# Mutations in a minibinder against a Death-on-curing family protein

The target was a Death-on-curing family protein from Deinococci.

Target sequence: MALPSASFFYRYKGHRYPTGKLVVTLHHNALVRFGGLEGIRDAAALQSALSAPIASAGGADAYPTFFTKVAALGFRLARNHAFHDANKRTAWLAVETTLHANGYYISRPALEIEDMMVLMAAGYLSLEGFRAFLLMACNQDYTDPHL

Starting binder sequence: SVEDELMEILSKKPYGRVMKFFFEPQVEAARSGRPINIDPVNFLHEILKSLGQPEAIELLKRFLKKNGVSEKLIED

Predicted complex (target, then binder):
């Protein structure tokens, strides 16, 4: 089993989360396949998204579970416009790659995923709805309070 | 049935694949005699509200009532 590179992931509270290096690499890959203007449009917005797994509120994690942390990461990447183009595709690649690095695998059709990302980025679905999607798409019990 | 009517409406709407993704498991649960989980219903309601779909919301409330779930859980 290949372990995630330290330069691509960091460990926090028993799970692996993406570094900026990984997300920028995934952004480049998204542009090679689908076109668009490469590059960071808003570095603060990118850092805000990258910090979601370790974000705190009132002395505790703002996002207390693994799936909530990953959902928050994807939610911020898709909506904060950190990159010039391919923000939704980059957000999904970051989420998917992070799930894979922690042993979770998506089992849904690509068109359904695309619609979900567009709908979420448009503001028609909450963070909690996106979390539920990720749990269900990984065949996990979305009612489990520890996920 | 109310669930069939709603499924038909959702199939005609933008993002219908996602809306059915949240709804179909609750239809299956109801038909199998298992409890409905309100969380996916609330996510469907969020989408329907954002899209301005009062007919679908009414059908969703009827589905909840049919299955013994308070429709007050989706009133906001």

All structures and effects on binding described here were computed, and none was tested by experiment.

## F to A at position 43

Predicted binding was greatly improved over the starting design by F to A at position 43. In the binder's third helix, phenylalanine had rested against target E128, G129 and A132, whereas alanine only grazed target L125 and G129. Binder V18, F21 and F22 gained contacts with target E112, A137 and F133, respectively, suggesting that the bulky ring had kept the second helix from settling. This variant became the reference.

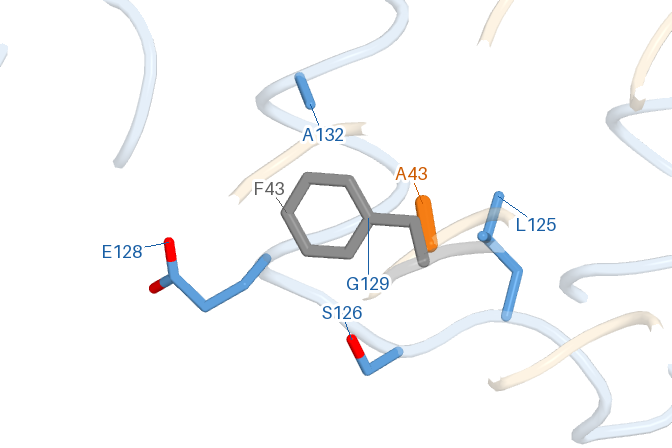
F to A at position 43, with the old side chain gray, the new one orange, and target L125, S126, E128, G129 and A132 blue. In every panel, a dashed line is a polar contact in that particular model; the description keeps to bonds found in a majority of the models.

## P to W at position 40

The mutation P to W at position 40 was computed to be strongly unfavorable. The proline, early in the third helix, had lain against target M136 and Y142. The variant could not be placed reliably on the target, perhaps because this site lacked room for an indole ring, and it was discarded.

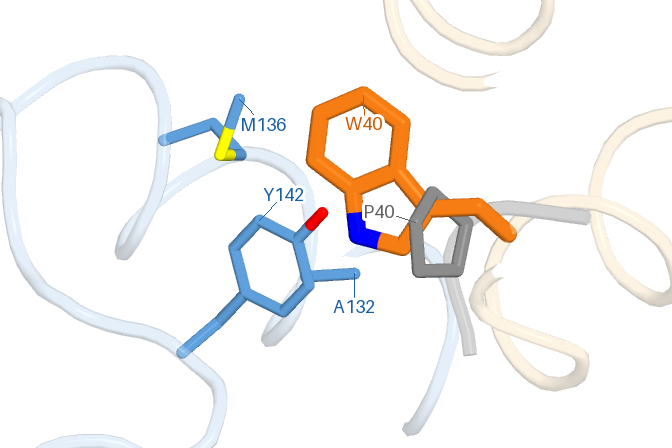
P to W at position 40, with target A132, M136 and Y142.

## I to W at position 47

With I to W at position 47, predicted binding was sharply reduced, and the reference stood. Isoleucine had made a hydrophobic contact from the third helix to target L119 and L125. Modeling gave no dependable arrangement for the variant, so crowding of these leucines remained only a plausible explanation.

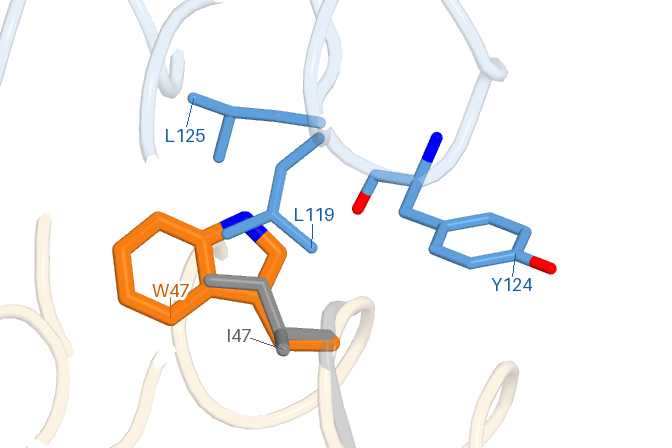
I to W at position 47, superimposed on the earlier design's pose, with target L119, Y124 and L125.

## S to N at position 50

Changing S to N at position 50 improved predicted binding markedly. Like serine, asparagine leaned from the third helix onto Y124 in a target loop, but it also formed a hydrogen bond to that residue's backbone. The longer amide probably reached a partner that the short hydroxyl could not. The new reference carried both A43 and N50.

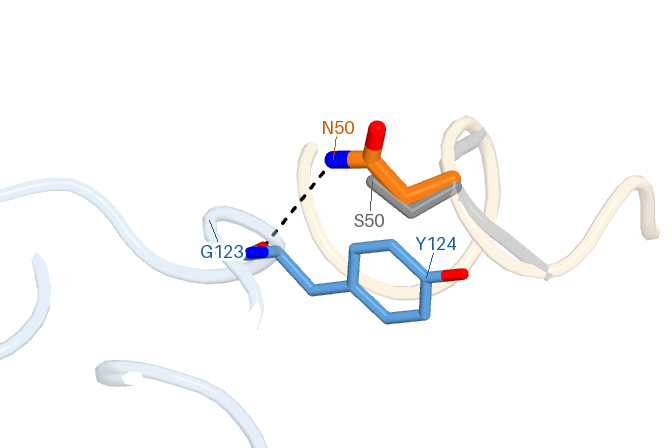
S to N at position 50, beside target G123 and Y124.

## A to L at position 43

Predicted binding was greatly reduced by A to L at position 43. Alanine had only brushed target L125 and G129, and the leucine variant had no well-defined binding mode. Together with the phenylalanine result, this implied that the third helix approached the target too closely here for a large side chain. Alanine was retained.

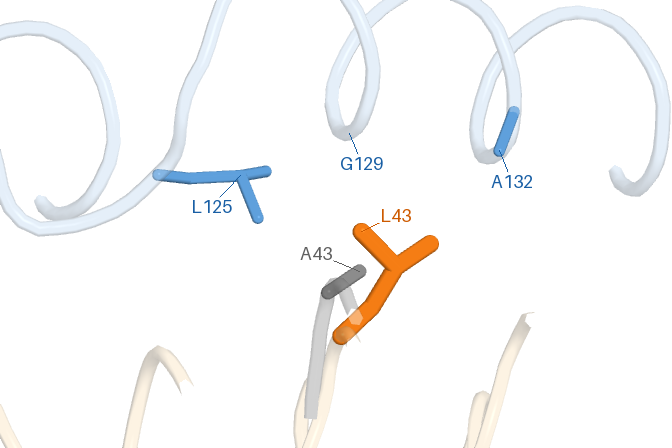
A to L at position 43, near target L125, G129 and A132.

## N to F at position 50

The variant with N to F at position 50 was computed to be highly unfavorable and was set aside. The ring contacted target L119 and Y124 but could not supply the hydrogen bond to the Y124 backbone. Binder F22, I47 and L51 also lost their respective contacts with target A132, L125 and Y124. Added hydrophobic surface apparently did not repay these losses.

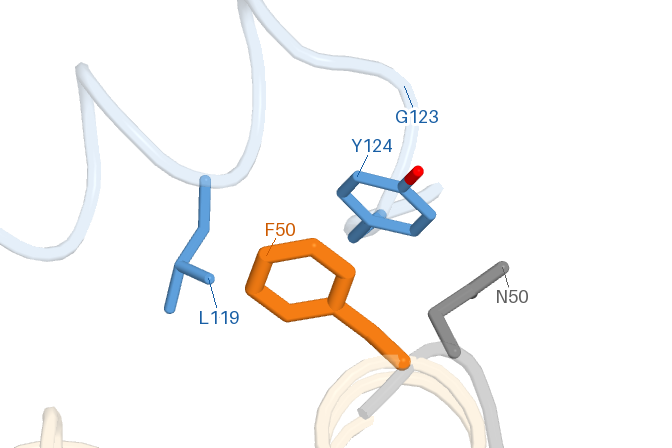
N to F at position 50, with target L119, G123 and Y124.

## Y to L at position 15 and N to D at position 37

Two loop mutations, Y to L at position 15 and N to D at position 37, together reduced predicted binding severely. Leucine kept target D115 and L119 but no longer reached V118. Aspartate introduced a negative charge, kept target Y142 and added T143, while binder P25 parted from target M136. The penalty could not be assigned to either mutation alone, and neither was kept.

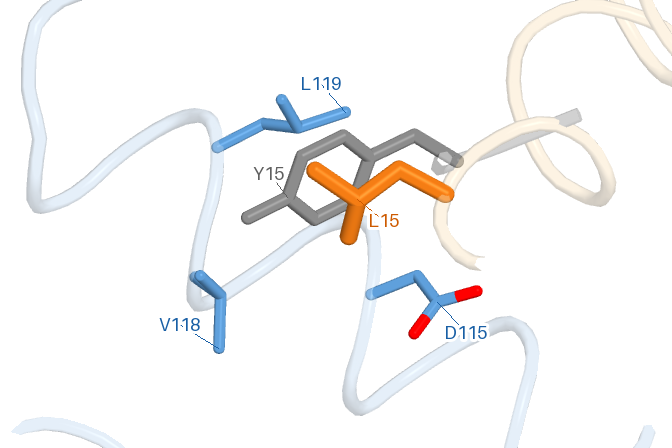
Y to L at position 15, with target D115, V118 and L119.

## D to E at position 39

Predicted binding was essentially unchanged by D to E at position 39. Aspartate, in the third helix, had made only glancing contact with target R131, A132 and Y142; the longer glutamate formed a salt bridge with R131. Such pairs often yield little when water competes for the charges, which may have applied here. The reference kept aspartate.

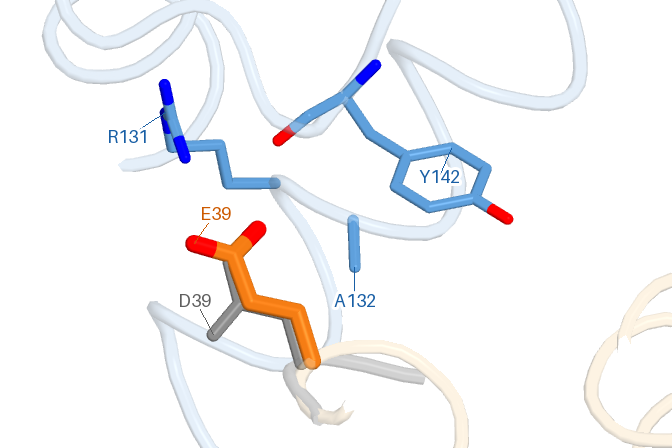
D to E at position 39, near target R131, A132 and Y142.

## F to W at position 21

A large reduction in predicted binding followed F to W at position 21. From the second helix, phenylalanine had nestled among target R108, E112, F133, M136 and A137. Tryptophan retained all but E112, and the neighboring binder F22 lost target A132. The larger ring may have disturbed a close fit, and it was not adopted.

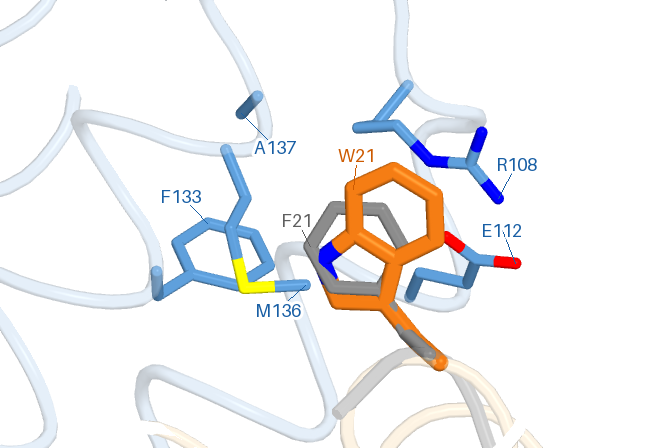
F to W at position 21, among target R108, E112, F133, M136 and A137.

## I to L at position 47

The mutation I to L at position 47 left predicted binding about the same. Leucine preserved the contacts with target L119 and L125 and added Y124, while binder V18 lost target E112. The site seemed to accept either aliphatic isomer, in contrast to tryptophan. Isoleucine stayed in the reference.

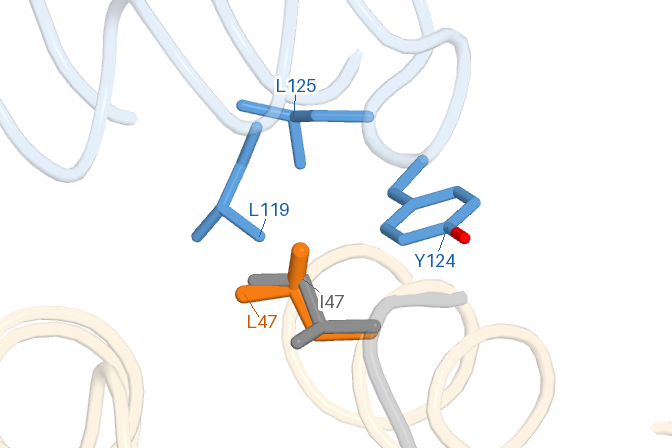
I to L at position 47, with target L119, Y124 and L125.

## A to K at position 29 and P to G at position 40

The combination of A to K at position 29 and P to G at position 40 was computed to be favorable. In the second helix, lysine lightly touched target Y142, where alanine had made no persistent contact. Glycine gave up proline's packing against target M136 and Y142, merely skimming M136, and the backbone of binder I36 gained a hydrogen bond to Y142. Removing the rigid proline may have let the adjoining loop adjust, although neither mutation was examined alone. Both entered the reference.

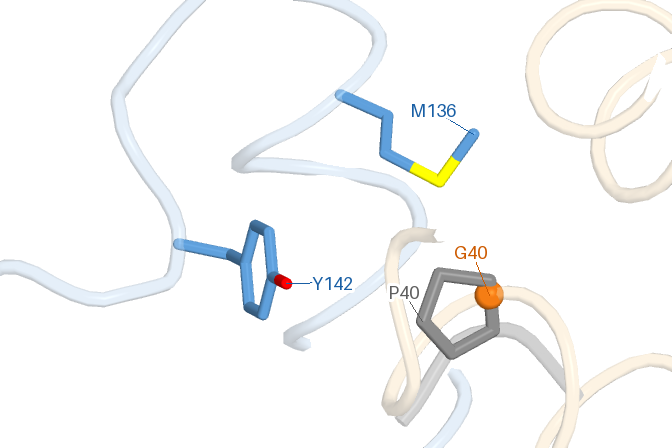
P to G at position 40, beside target M136 and Y142.

## A to G at position 43 and E to D at position 46

Predicted binding was reduced when A to G at position 43 accompanied E to D at position 46, both in the third helix. Glycine grazed target L125 and G129 as alanine had. Aspartate preserved glutamate's hydrogen bonds to the backbone and side chain of target S126 and added contact with L125, while binder D39 gained a salt bridge to target R131. These contacts did not explain the decline, though both new residues generally stabilize helices less well. The pair was dropped.

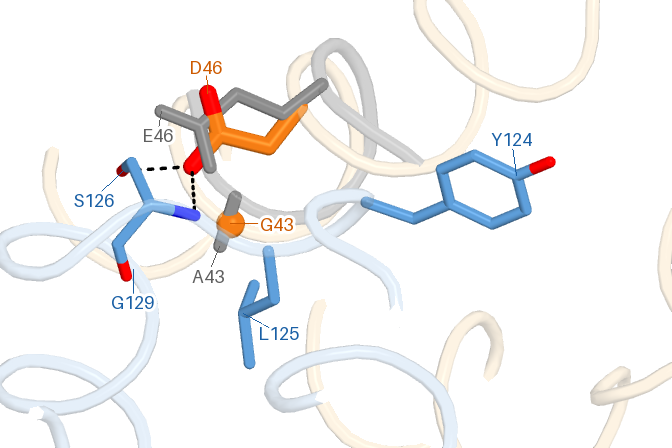
E to D at position 46 and A to G at position 43, with target Y124, L125, S126 and G129.

## R to H at position 17

After R to H at position 17, predicted binding was effectively unchanged. Both side chains lay against target L111 and E112 from the second helix. Histidine replaced the salt bridge to target D115 with a hydrogen bond and close packing, apparently an even exchange. The reference retained arginine.

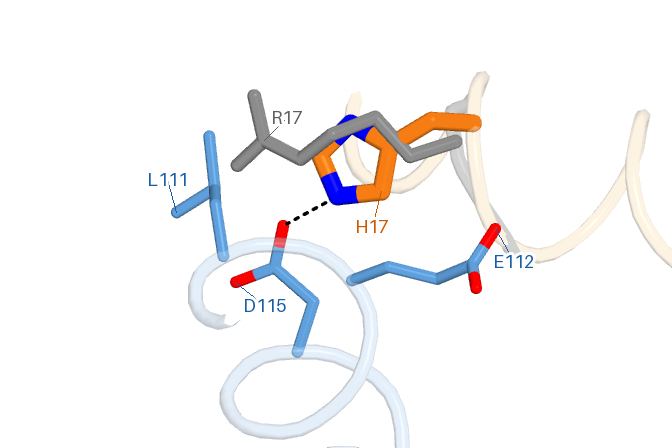
R to H at position 17, with target L111, E112 and D115.

## F to T at position 21

Mutating F to T at position 21 was computed to be very unfavorable. Threonine formed hydrogen bonds to target R108 and E112 and still touched F133, but no longer reached M136 or A137. The bond from binder I36 to target Y142 also disappeared. New polar contacts seemed a poor substitute for burying the ring, and phenylalanine remained.

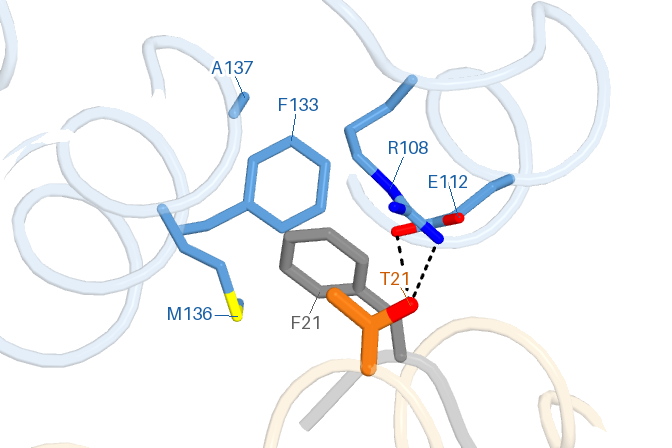
F to T at position 21, among target R108, E112, F133, M136 and A137.

## F to L at position 22 and E to M at position 46

Together, F to L at position 22 and E to M at position 46 reduced predicted binding. In the second helix, leucine met target M116 instead of A132, F133 and M136. Methionine lay along target Y124, L125 and S126 without glutamate's hydrogen bonds. Elsewhere, binder V18 traded target L119 for F133, binder F21 lost target E112, and target Y142 gained packing from binder K29 but lost its bond to binder I36. Either mutation could have been responsible, and neither was carried forward.

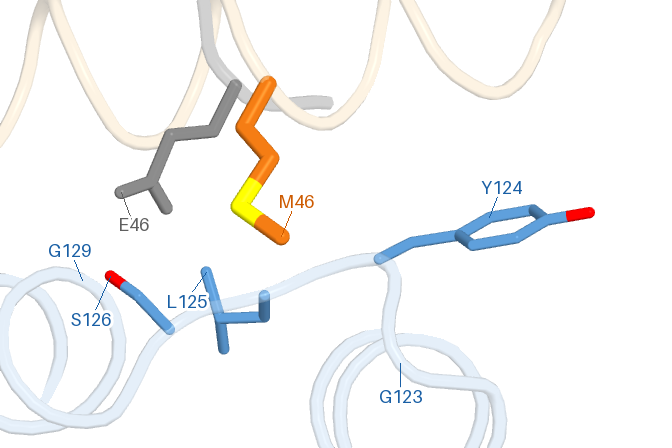
E to M at position 46, with target G123, Y124, L125, S126 and G129.

## I to L at position 47 with K29 and G40 present

Repeated on the updated reference, I to L at position 47 produced no appreciable change in predicted binding. Leucine again added target Y124 to the contacts with L119 and L125, supporting the inference that size mattered more than branching here. The mutation was not retained.

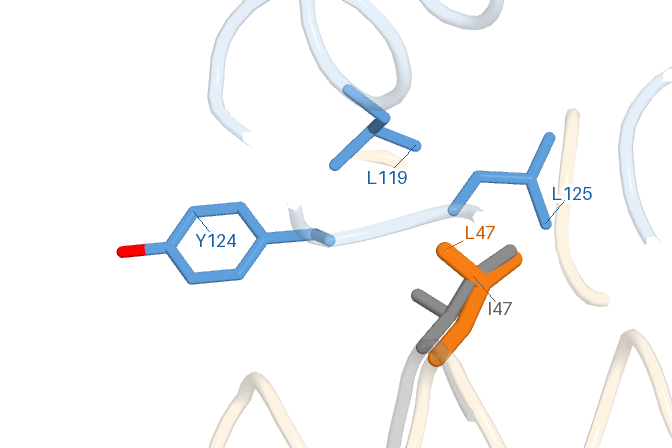
I to L at position 47, beside target L119, Y124 and L125.

## The final design and what the predictions favored

The best design carried A to K at position 29, P to G at position 40, F to A at position 43 and S to N at position 50. Its interface was modeled with confidence, and predicted binding was greatly improved over the start.

Final binder sequence: SVEDELMEILSKKPYGRVMKFFFEPQVEKARSGRPINIDGVNALHEILKNLGQPEAIELLKRFLKKNGVSEKLIED

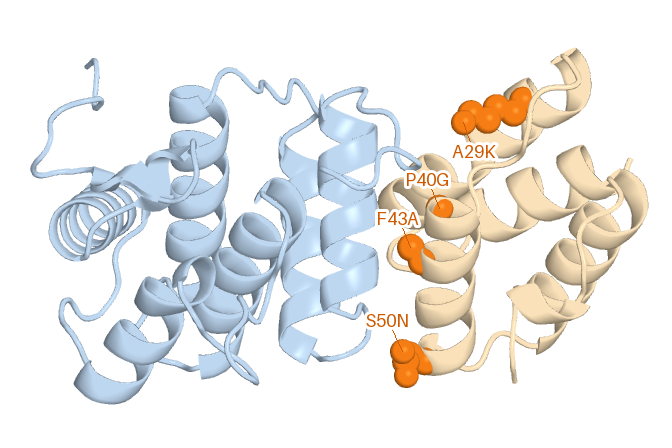
The final complex, with the target pale blue, the binder pale orange and side chains that differ from the start as orange spheres.

The predictions favored a hydrophobic face built from binder V18, F21, F22 and I47, covering target M116, L119, L125, F133 and M136. Position 21 did best with phenylalanine, as both a larger ring and a small polar group were costly. Position 47 accepted isoleucine or leucine but not tryptophan. Bulk was also disfavored at positions 43 and 40: alanine served best at the former, and glycine, examined only alongside K29, at the latter.

Around this face, the models favored hydrogen bonds to the target loop, from binder N50 to the Y124 backbone and, less certainly, from binder E46 to S126. Variants with hydrophobic replacements there fared worse. The case for keeping binder Y15, F22, N37 and E46 rested on paired mutations. Salt bridges appeared less decisive, since neither adding one at position 39 nor exchanging one for a hydrogen bond at position 17 appreciably altered predicted binding.